# Side-chain swaps in a nanobody against a PqqD family protein

A phenylalanine on one of the target's helices lay at the centre of this binding site, where two of the binder's loops converged on its ring. The target was a PqqD family protein from Lactobacillales, and the binder was a nanobody of 126 residues. All structures and outcomes described here were computed, and none was confirmed by experiment.

Target sequence: MFELLLDTEFLTFSDQAVLVKEGYIFEINETGEEIIRMIIKGNDIDDIKLYLFEKFNVVDKHELDNDVDNFVEFLLKNELARRVL

Starting nanobody: QVQLVESGGGSVQAGGSLRLSCAASGNISSIKTFGWFRQAPGKEREGVAALLTPFNIKYYADSVKGRFTVSLDNAKNTVYLQMNSLKPEDTALYYCAASTEVTSLWTDSVDDWDYWGQGTQVTVSA

In silico complex, binder last:
């Protein structure tokens, strides 16, 4: 399970979602925004993958799963989120 | 392996625009992150913009935010840096970089990047 770090801000300006960490701003797309909202609500990665698979009528589940894994890795590598027990 | 070839550099007066291109070839399906770096004479190489391919996550250094835009054309395997409202302090050798791993987008560390182009010069006169 994952959570945003305490000093990570999630903001939306004129339909552009961003993550902010120590003054650094990361623009994210609509799918990334959905992932962040699900993390904030306490969903784990498997819940997120299932939700996106169903919502977007995805043809290639393997590609979707890899994309979600890479997004989570981005959050971890950029100190925007952490794993929780 | 991966080859990166930059183009589009040149000379322009302050307030002008340039678009840099970075054509990627080789084993490009393994690339997860693209970055643009620059190095002015006598200074260290610094990150300018980055793009993570799965969700088009974009990062810009504070000095270029609002003026520069990074983008990727998957059909051409080409990364672009659109530079608007150029200032003399933007004068530098600009490098394209790529990594097969998800990188930290906001650090200036060049060690996290696996492939580098040769650079293209941008000169902005007052």
């Amino acid at each position: 399970m994952f959570e945003l770090l305490l000093d990570t801000e999630f903001l939306t300006f004129s339909d552009q979602a961003v993550l902010v960490k120590e003054g650094y701003i990361f623009e994210i797309n609509e799918t990334g925004e959905e992932i962040i909202r699900m993390i904030i609500k306490g969903n784990d990665i498997d819940d997120i993958k299932l939700y996106l698979f169903e919502k977007f009528n995805v043809v290639d589940k393997h590609e979707l799963d890899n994309d979600v894994d890479n997004f989570v890795e981005f959050l971890l590598k950029n100190e925007l989120a952490r794993r929780v027990l | 392996q991966v080859q990166l070839v930059e183009s589009g550099g040149g000379s322009v007066q302050a307030g002008g625009s340039l678009r840099l291109s970075c054509a990627a070839s080789g084993n490009i399906s393994s690339i997860k992150t693209f970055g643009w770096f620059r190095q002015a004479p006598g200074k260290e190489r610094e990150g300018v913009a980055a793009l993570l391919t799965p969700f088009n996550i974009k990062y810009y250094a504070d000095s270029v935010k609002g003026r520069f835009t990074v983008s990727l054309d998957n059909a051409k395997n080409t990364v672009y840096l659109q530079m608007n409202s150029l200032k003399p302090e933007d004068t530098a050798l600009y490098y394209c970089a790529a990594s097969t791993e998800v990188t930290s987008l906001w650090t200036d560390s060049v060690d996290d990047w696996d492939y580098w182009g040769q650079g293209t010069q941008v000169t902005v006169s007052a």

Residues are numbered sequentially along each chain, without an antibody numbering scheme. The central phenylalanine was target F74, approached by L52 and I57 from the binder's CDR2 loop and by V102 and L105 from CDR3. Beside the helix ran a target strand carrying Y24, F26 and E27, and binder K58 made a backbone-to-backbone hydrogen bond with E27. Each candidate was built on the best design up to that point, called the working design, and every swap was in the binder.

## Candidate 1: I57Y

Binder I57, in CDR2, rested against the hydrophobic target residues I28, F71 and F74. Swapping it for tyrosine was predicted to be harmful, and the starting nanobody remained the working design.

The candidate could not be placed reliably on the target, so the tyrosine's contacts were unknown. A plausible inference is that a large ring tipped with a hydroxyl fitted poorly among these nonpolar neighbours.

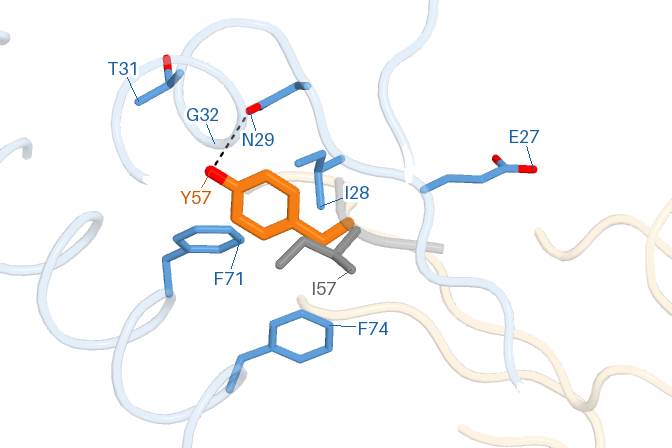
The I57Y swap near target I28, F71 and F74, with the old side chain in gray, the new one in orange and target residues in blue. Throughout, dashed lines are the polar contacts of just the one model drawn; the description keeps to bonds found in a majority of the models.

## Candidate 2: V102M

In CDR3, methionine replaced V102, which lay along the target helix against N70, E73 and F74. Predicted affinity decreased sharply, and valine stayed.

No dependable model of the complex emerged. Both side chains are hydrophobic, so shape was the likelier problem: valine is short and branched, whereas methionine is long and flexible and may have needed more room than the helix surface offered.

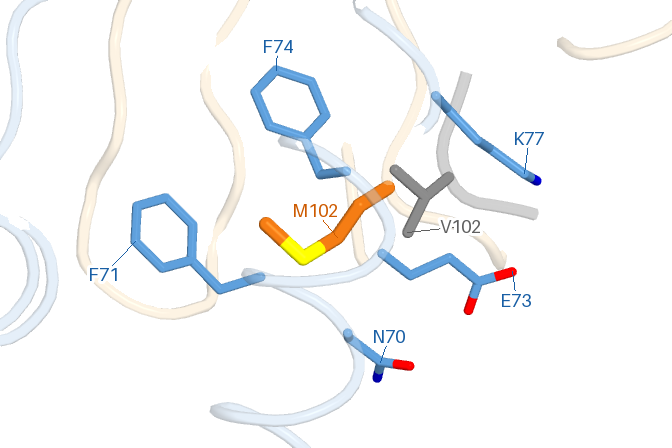
The V102M swap beside target N70, E73, F74 and K77.

## Candidate 3: L105I

Binder L105 bridged the rings of target F26 and F74, while its backbone formed a hydrogen bond with target N78. With isoleucine in its place, predicted affinity decreased, and the swap was dropped.

The binding arrangement was too uncertain to show why. Isoleucine has the same atoms as leucine but branches right next to the backbone, which may have disturbed the shape of this part of CDR3.

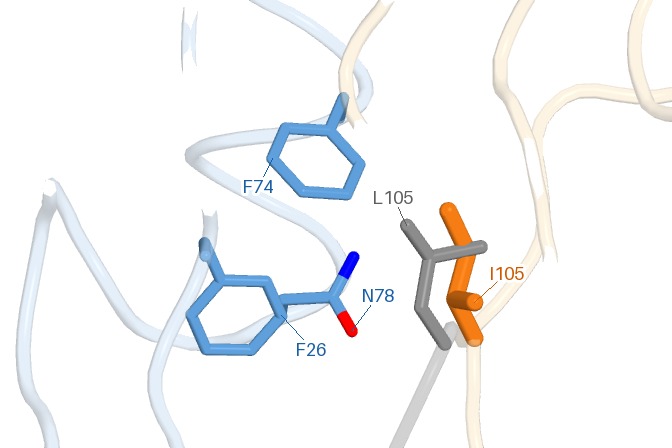
The L105I swap with target F26, F74 and N78.

## Candidate 4: F55Y and Y59F

This candidate added a hydroxyl to one CDR2 ring with F55Y and removed one from another with Y59F. Binder F55 had nestled among target T31, I35, D67, V68 and F71, with a backbone hydrogen bond to N29. Binder Y59 had leaned on target Y24 and F26. Together the swaps were predicted to be very harmful, and neither was kept.

There was no trustworthy pose to inspect. Burying a hydroxyl in the largely nonpolar pocket around position 55 could have been costly, but the effect of Y59F could not be separated from it.

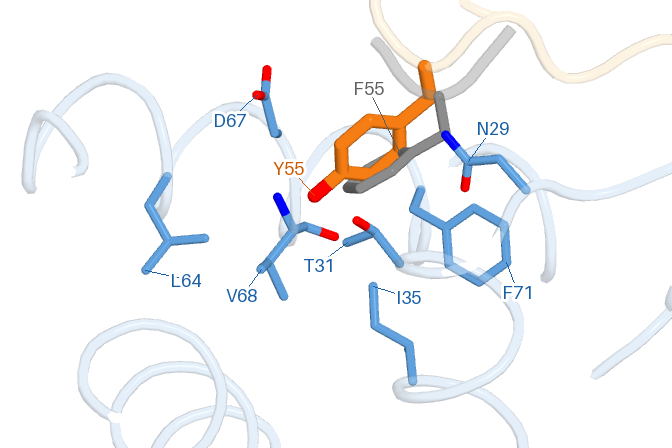
The F55Y swap among target N29, T31, I35, L64, D67, V68 and F71.

## Candidate 5: P54A

Alanine replaced binder P54, a CDR2 residue that touched target D67. Predicted affinity increased greatly, and P54A became part of the working design.

The alanine touched the same aspartate, so the contacts did not explain the gain. Proline restricts the backbone and lacks an amide hydrogen. Removing it may have let the loop, including the neighbouring F55, settle more comfortably against the target.

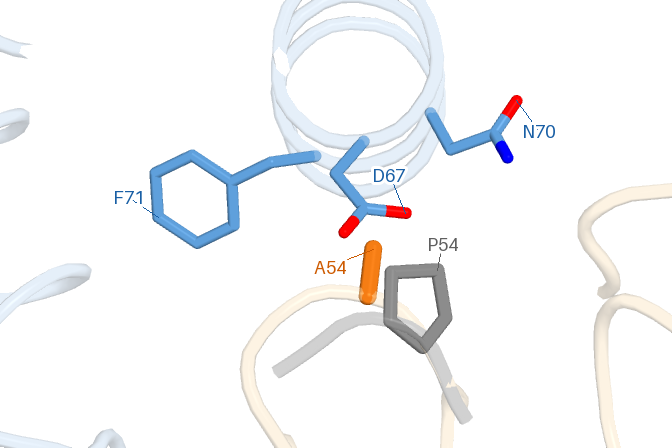
The P54A swap next to target D67, N70 and F71.

## Candidate 6: F55Q and Y59V

Glutamine took the place of binder F55 in the pocket lined by target T31, I35, D67, V68 and F71, and valine replaced binder Y59 against target Y24 and F26. The pair was predicted to be harmful and was set aside.

Q55 retained the backbone hydrogen bond to target N29 but gave up the pocket contacts, while V59 still reached both target rings. Elsewhere, binder G47, Y60 and A61 gained contacts with target Y24 or I25, as binder K32 and V102 lost touch with target N70, and binder A54 with target D67. The nanobody seemed to have shifted from the helix toward the strand. An emptied pocket could account for that, although neither swap was tested alone.

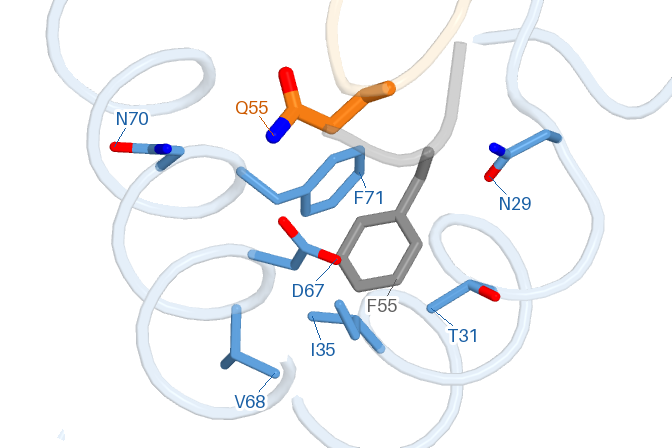
The F55Q swap with target N29, T31, I35, D67, V68 and F71.

## Candidate 7: K32A and F55V

Binder K32, in CDR1, had lain against target N70 and was shortened to alanine, while the pocket-filling F55 became valine. A large decrease in predicted affinity followed, leaving the working design unchanged.

A32 only grazed target N70. V55 kept the backbone bond to target N29 and touched T31, G32 and F71, but no longer reached I35, D67 or V68. Valine was probably too small to stand in for the ring, though the loss of the lysine may also have mattered.

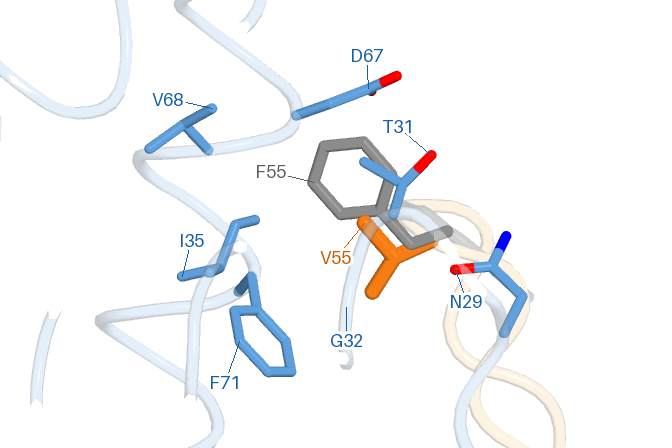
The F55V swap near target T31, G32, I35, D67, V68 and F71.

## Candidate 8: F55L and V102Q

Leucine was tried in the pocket occupied by binder F55, along with glutamine for V102. In the working design, that valine contacted target N70, E73 and F74 and made a backbone hydrogen bond to K77. The combination was predicted to be strongly harmful and was not carried forward.

L55 held on to target N29, T31, D67 and F71 but missed I35 and V68. Q102 hydrogen-bonded to the backbone of target N70 and lay against E73, F74 and K77, while binder K32 traded its N70 contact for a salt bridge with target E73. The new polar interactions apparently did not make up for a poorer fit at one or both swapped positions.

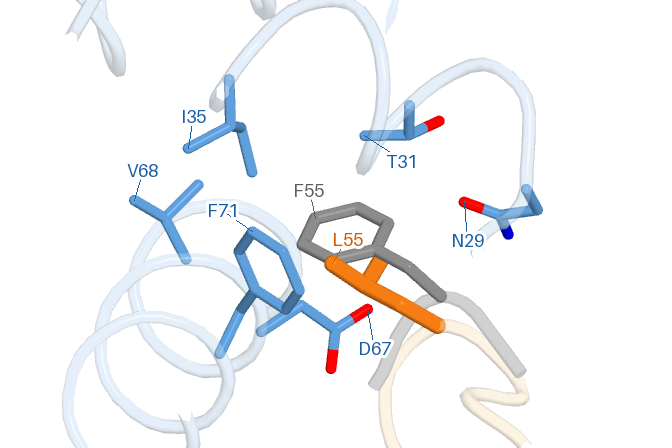
The F55L swap among target N29, T31, I35, D67, V68 and F71.

## Candidate 9: F55N and V102H

The same binder positions changed again: F55, in its hydrophobic pocket, became asparagine, and V102, on the helix by target N70, E73, F74 and K77, became histidine. Predicted affinity decreased steeply, so both original residues stayed.

The modelled complex was too doubtful to yield contacts. Small, polar asparagine seemed a poor match for the pocket, and histidine may have been awkward against the helix, but this candidate could not apportion the loss.

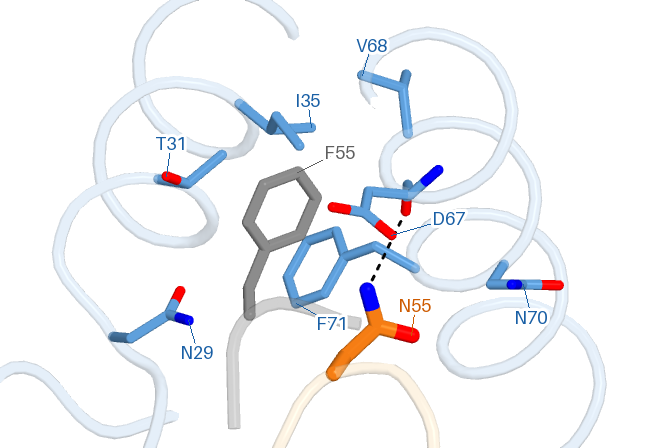
The F55N swap with target N29, T31, I35, D67, V68 and F71.

## Candidate 10: S104D and W106R

Two charges entered CDR3, aspartate for S104 and arginine for W106. The serine had hydrogen-bonded to target N78. The tryptophan had done so too, while resting on target Y24, F26 and N78. These swaps were predicted to be helpful, and both joined P54A in the working design.

R106 preserved the packing against target Y24, F26 and N78 and added a salt bridge to E79. D104 made only glancing contact with target K77 and N78. Arginine can lie against aromatic rings while offering its charge to a nearby acid, which made it an appealing explanation. The gain nevertheless belonged to the pair, since neither swap was made separately.

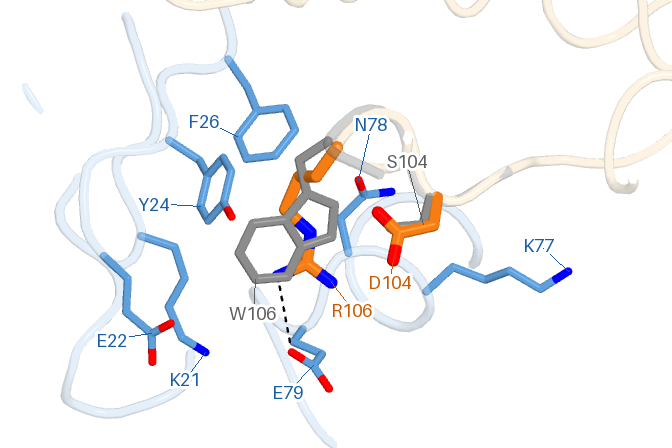
The W106R and S104D swaps near target Y24, F26, K77, N78 and E79.

## Candidate 11: V102H

Histidine now replaced binder V102 as the only swap, at the spot where valine touched target N70, E73 and F74 and bonded through its backbone to K77. It was predicted to be very harmful, and valine was retained.

H102 made a hydrogen bond to target N70 and contacted N70, E73 and K77, but the F74 contact and the backbone bond to K77 disappeared. Methionine had also fared badly here, as had the pair containing glutamine, which did reach F74. The position therefore seemed to depend on valine's compact shape as well as on its partners.

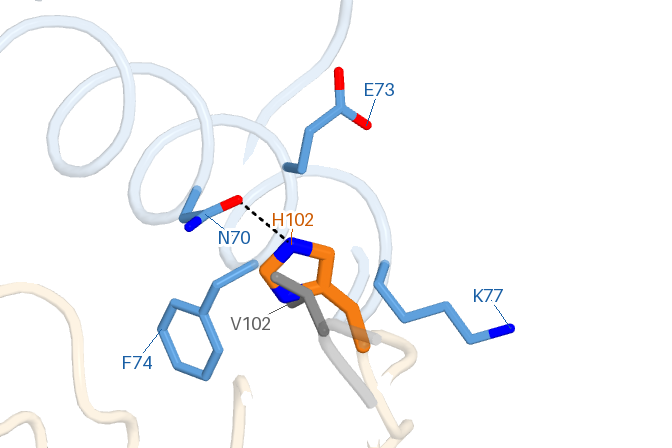
The V102H swap beside target N70, E73, F74 and K77.

## Candidate 12: I57V

Binder I57, still against target I28, F71 and F74, was trimmed by one carbon to valine. Predicted affinity increased, and the working design took on I57V.

V57 kept the same target partners. In addition, binder L52 now reached target F71, and binder A54 reached target N70. The smaller side chain may have allowed CDR2 to sit closer to the helix, an interpretation that also fitted the earlier loss with bulky tyrosine.

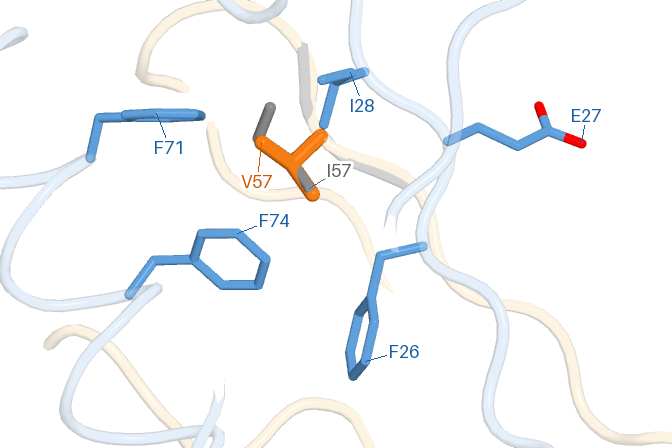
The I57V swap with target I28, F71 and F74.

## Candidate 13: W113Y

Tyrosine replaced binder W113, a CDR3 residue with no persistent contact with the target. The swap was predicted to be harmless but offered no advantage, so it was not adopted.

Y113 did not engage the target either. Exchanging one aromatic residue for another away from the interface probably left the binding surface as it was.

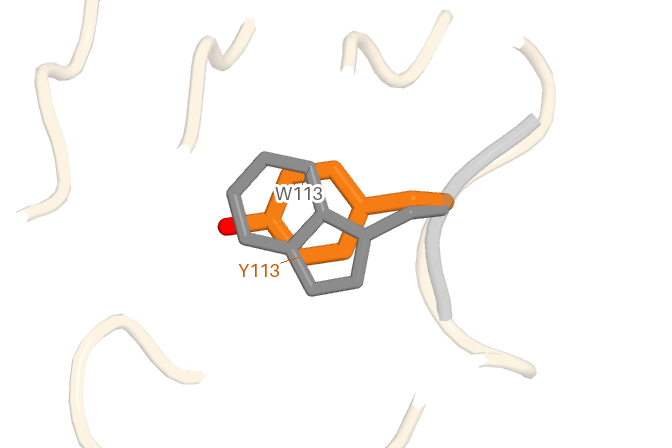
The W113Y swap, with no target residue near enough to be drawn.

## Candidate 14: V110P

Binder V110, another CDR3 residue lying off the interface, became proline. Predicted affinity was essentially unchanged, and the working design kept valine.

P110 likewise formed no lasting contact, and the loop apparently tolerated its rigidity. The contrast with position 54 suggested that the cost of a proline depended on where it sat.

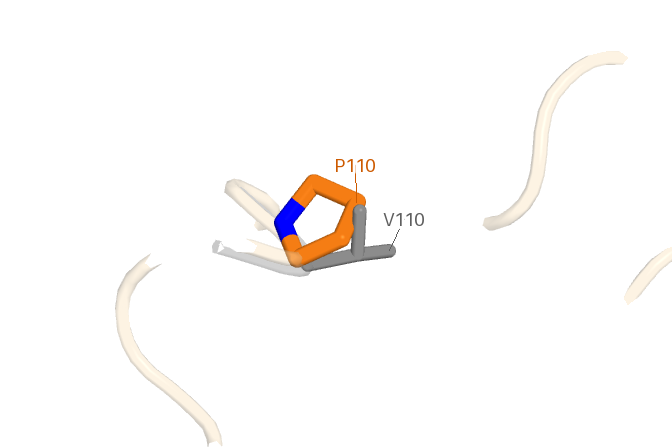
The V110P swap, with no target residue within drawing distance.

## Candidate 15: L105K

Lysine replaced binder L105, which spanned target F26 and F74 and hydrogen-bonded through its backbone to N78. This was predicted to be harmless, and with no clear gain, leucine stayed.

K105 kept the contact with target F26 and the backbone bond but lost F74. Nearby, binder D104 settled against target K77, and binder R106 left F26 and gained a hydrogen bond to the backbone of K77. Binder E101 also came close to target E73, a like charge. These gains and losses may have roughly cancelled.

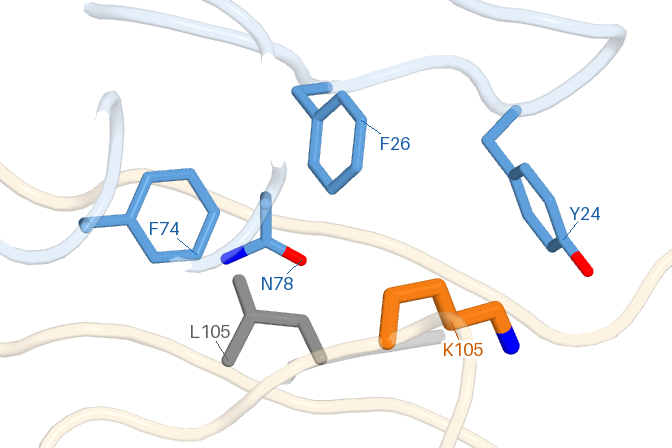
The L105K swap near target Y24, F26, F74 and N78.

## Candidate 16: L105W

The same binder leucine, between target F26 and F74, was swapped for tryptophan. Predicted affinity held about level, and the working design was left as it was.

W105 touched both rings and preserved the backbone bond to target N78, while binder R106 lost its contact with target F26 and packed against E79. Since both lysine and tryptophan were tolerated, size and charge seemed secondary here. Like leucine, neither branches at the first side-chain carbon, which may be what set isoleucine apart.

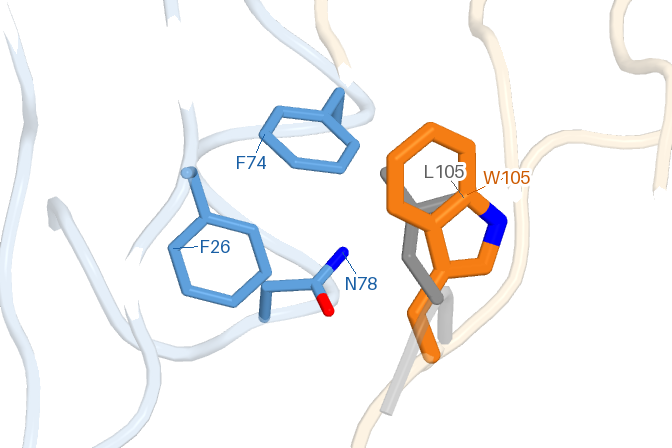
The L105W swap with target F26, F74 and N78.

## The resulting design: P54A, I57V, S104D and W106R

The best design overall was candidate 12, which carried P54A, I57V, S104D and W106R. Its predicted affinity was far higher than that of the starting nanobody, and its interface was modelled with confidence.

Final nanobody: QVQLVESGGGSVQAGGSLRLSCAASGNISSIKTFGWFRQAPGKEREGVAALLTAFNVKYYADSVKGRFTVSLDNAKNTVYLQMNSLKPEDTALYYCAASTEVTDLRTDSVDDWDYWGQGTQVTVSA

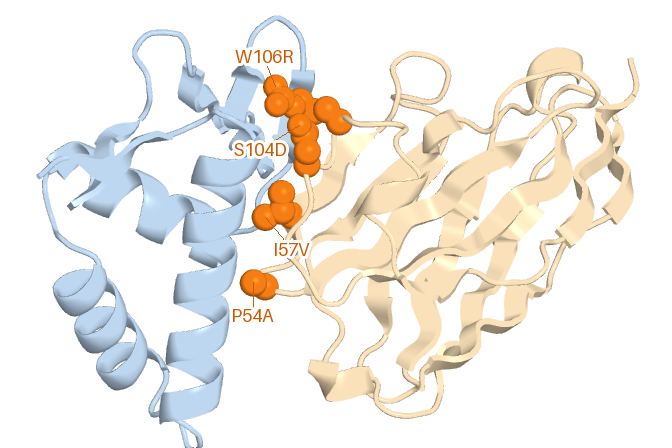
The whole final complex, with the target in pale blue, the binder in pale orange and the side chains that differ from the start as orange spheres.

## What this target wanted from a binder

In CDR2, the predictions favored a close hydrophobic fit against target I28, F71 and F74, with valine at binder position 57 and alanine preferred to proline at 54. Phenylalanine at 55 reached target I35 and V68 in the adjoining pocket. Every candidate that replaced it lost predicted affinity, although each also carried a second swap. Binder K58 and Y59 held the target strand through a backbone hydrogen bond and aromatic packing.

In CDR3, the predictions favored compact valine at 102 against the helix, and aspartate at 104 together with arginine at 106, the arginine lying on target Y24 and F26 and pairing with E79. Position 105 accepted leucine, lysine or tryptophan, each keeping the backbone bond to target N78. The swaps at 110 and 113, off the interface, made little difference.

The choices to avoid, according to the predictions, were a bulky ring at 57, longer or polar side chains at 102, isoleucine at 105, and combinations that gave up the phenylalanine at 55.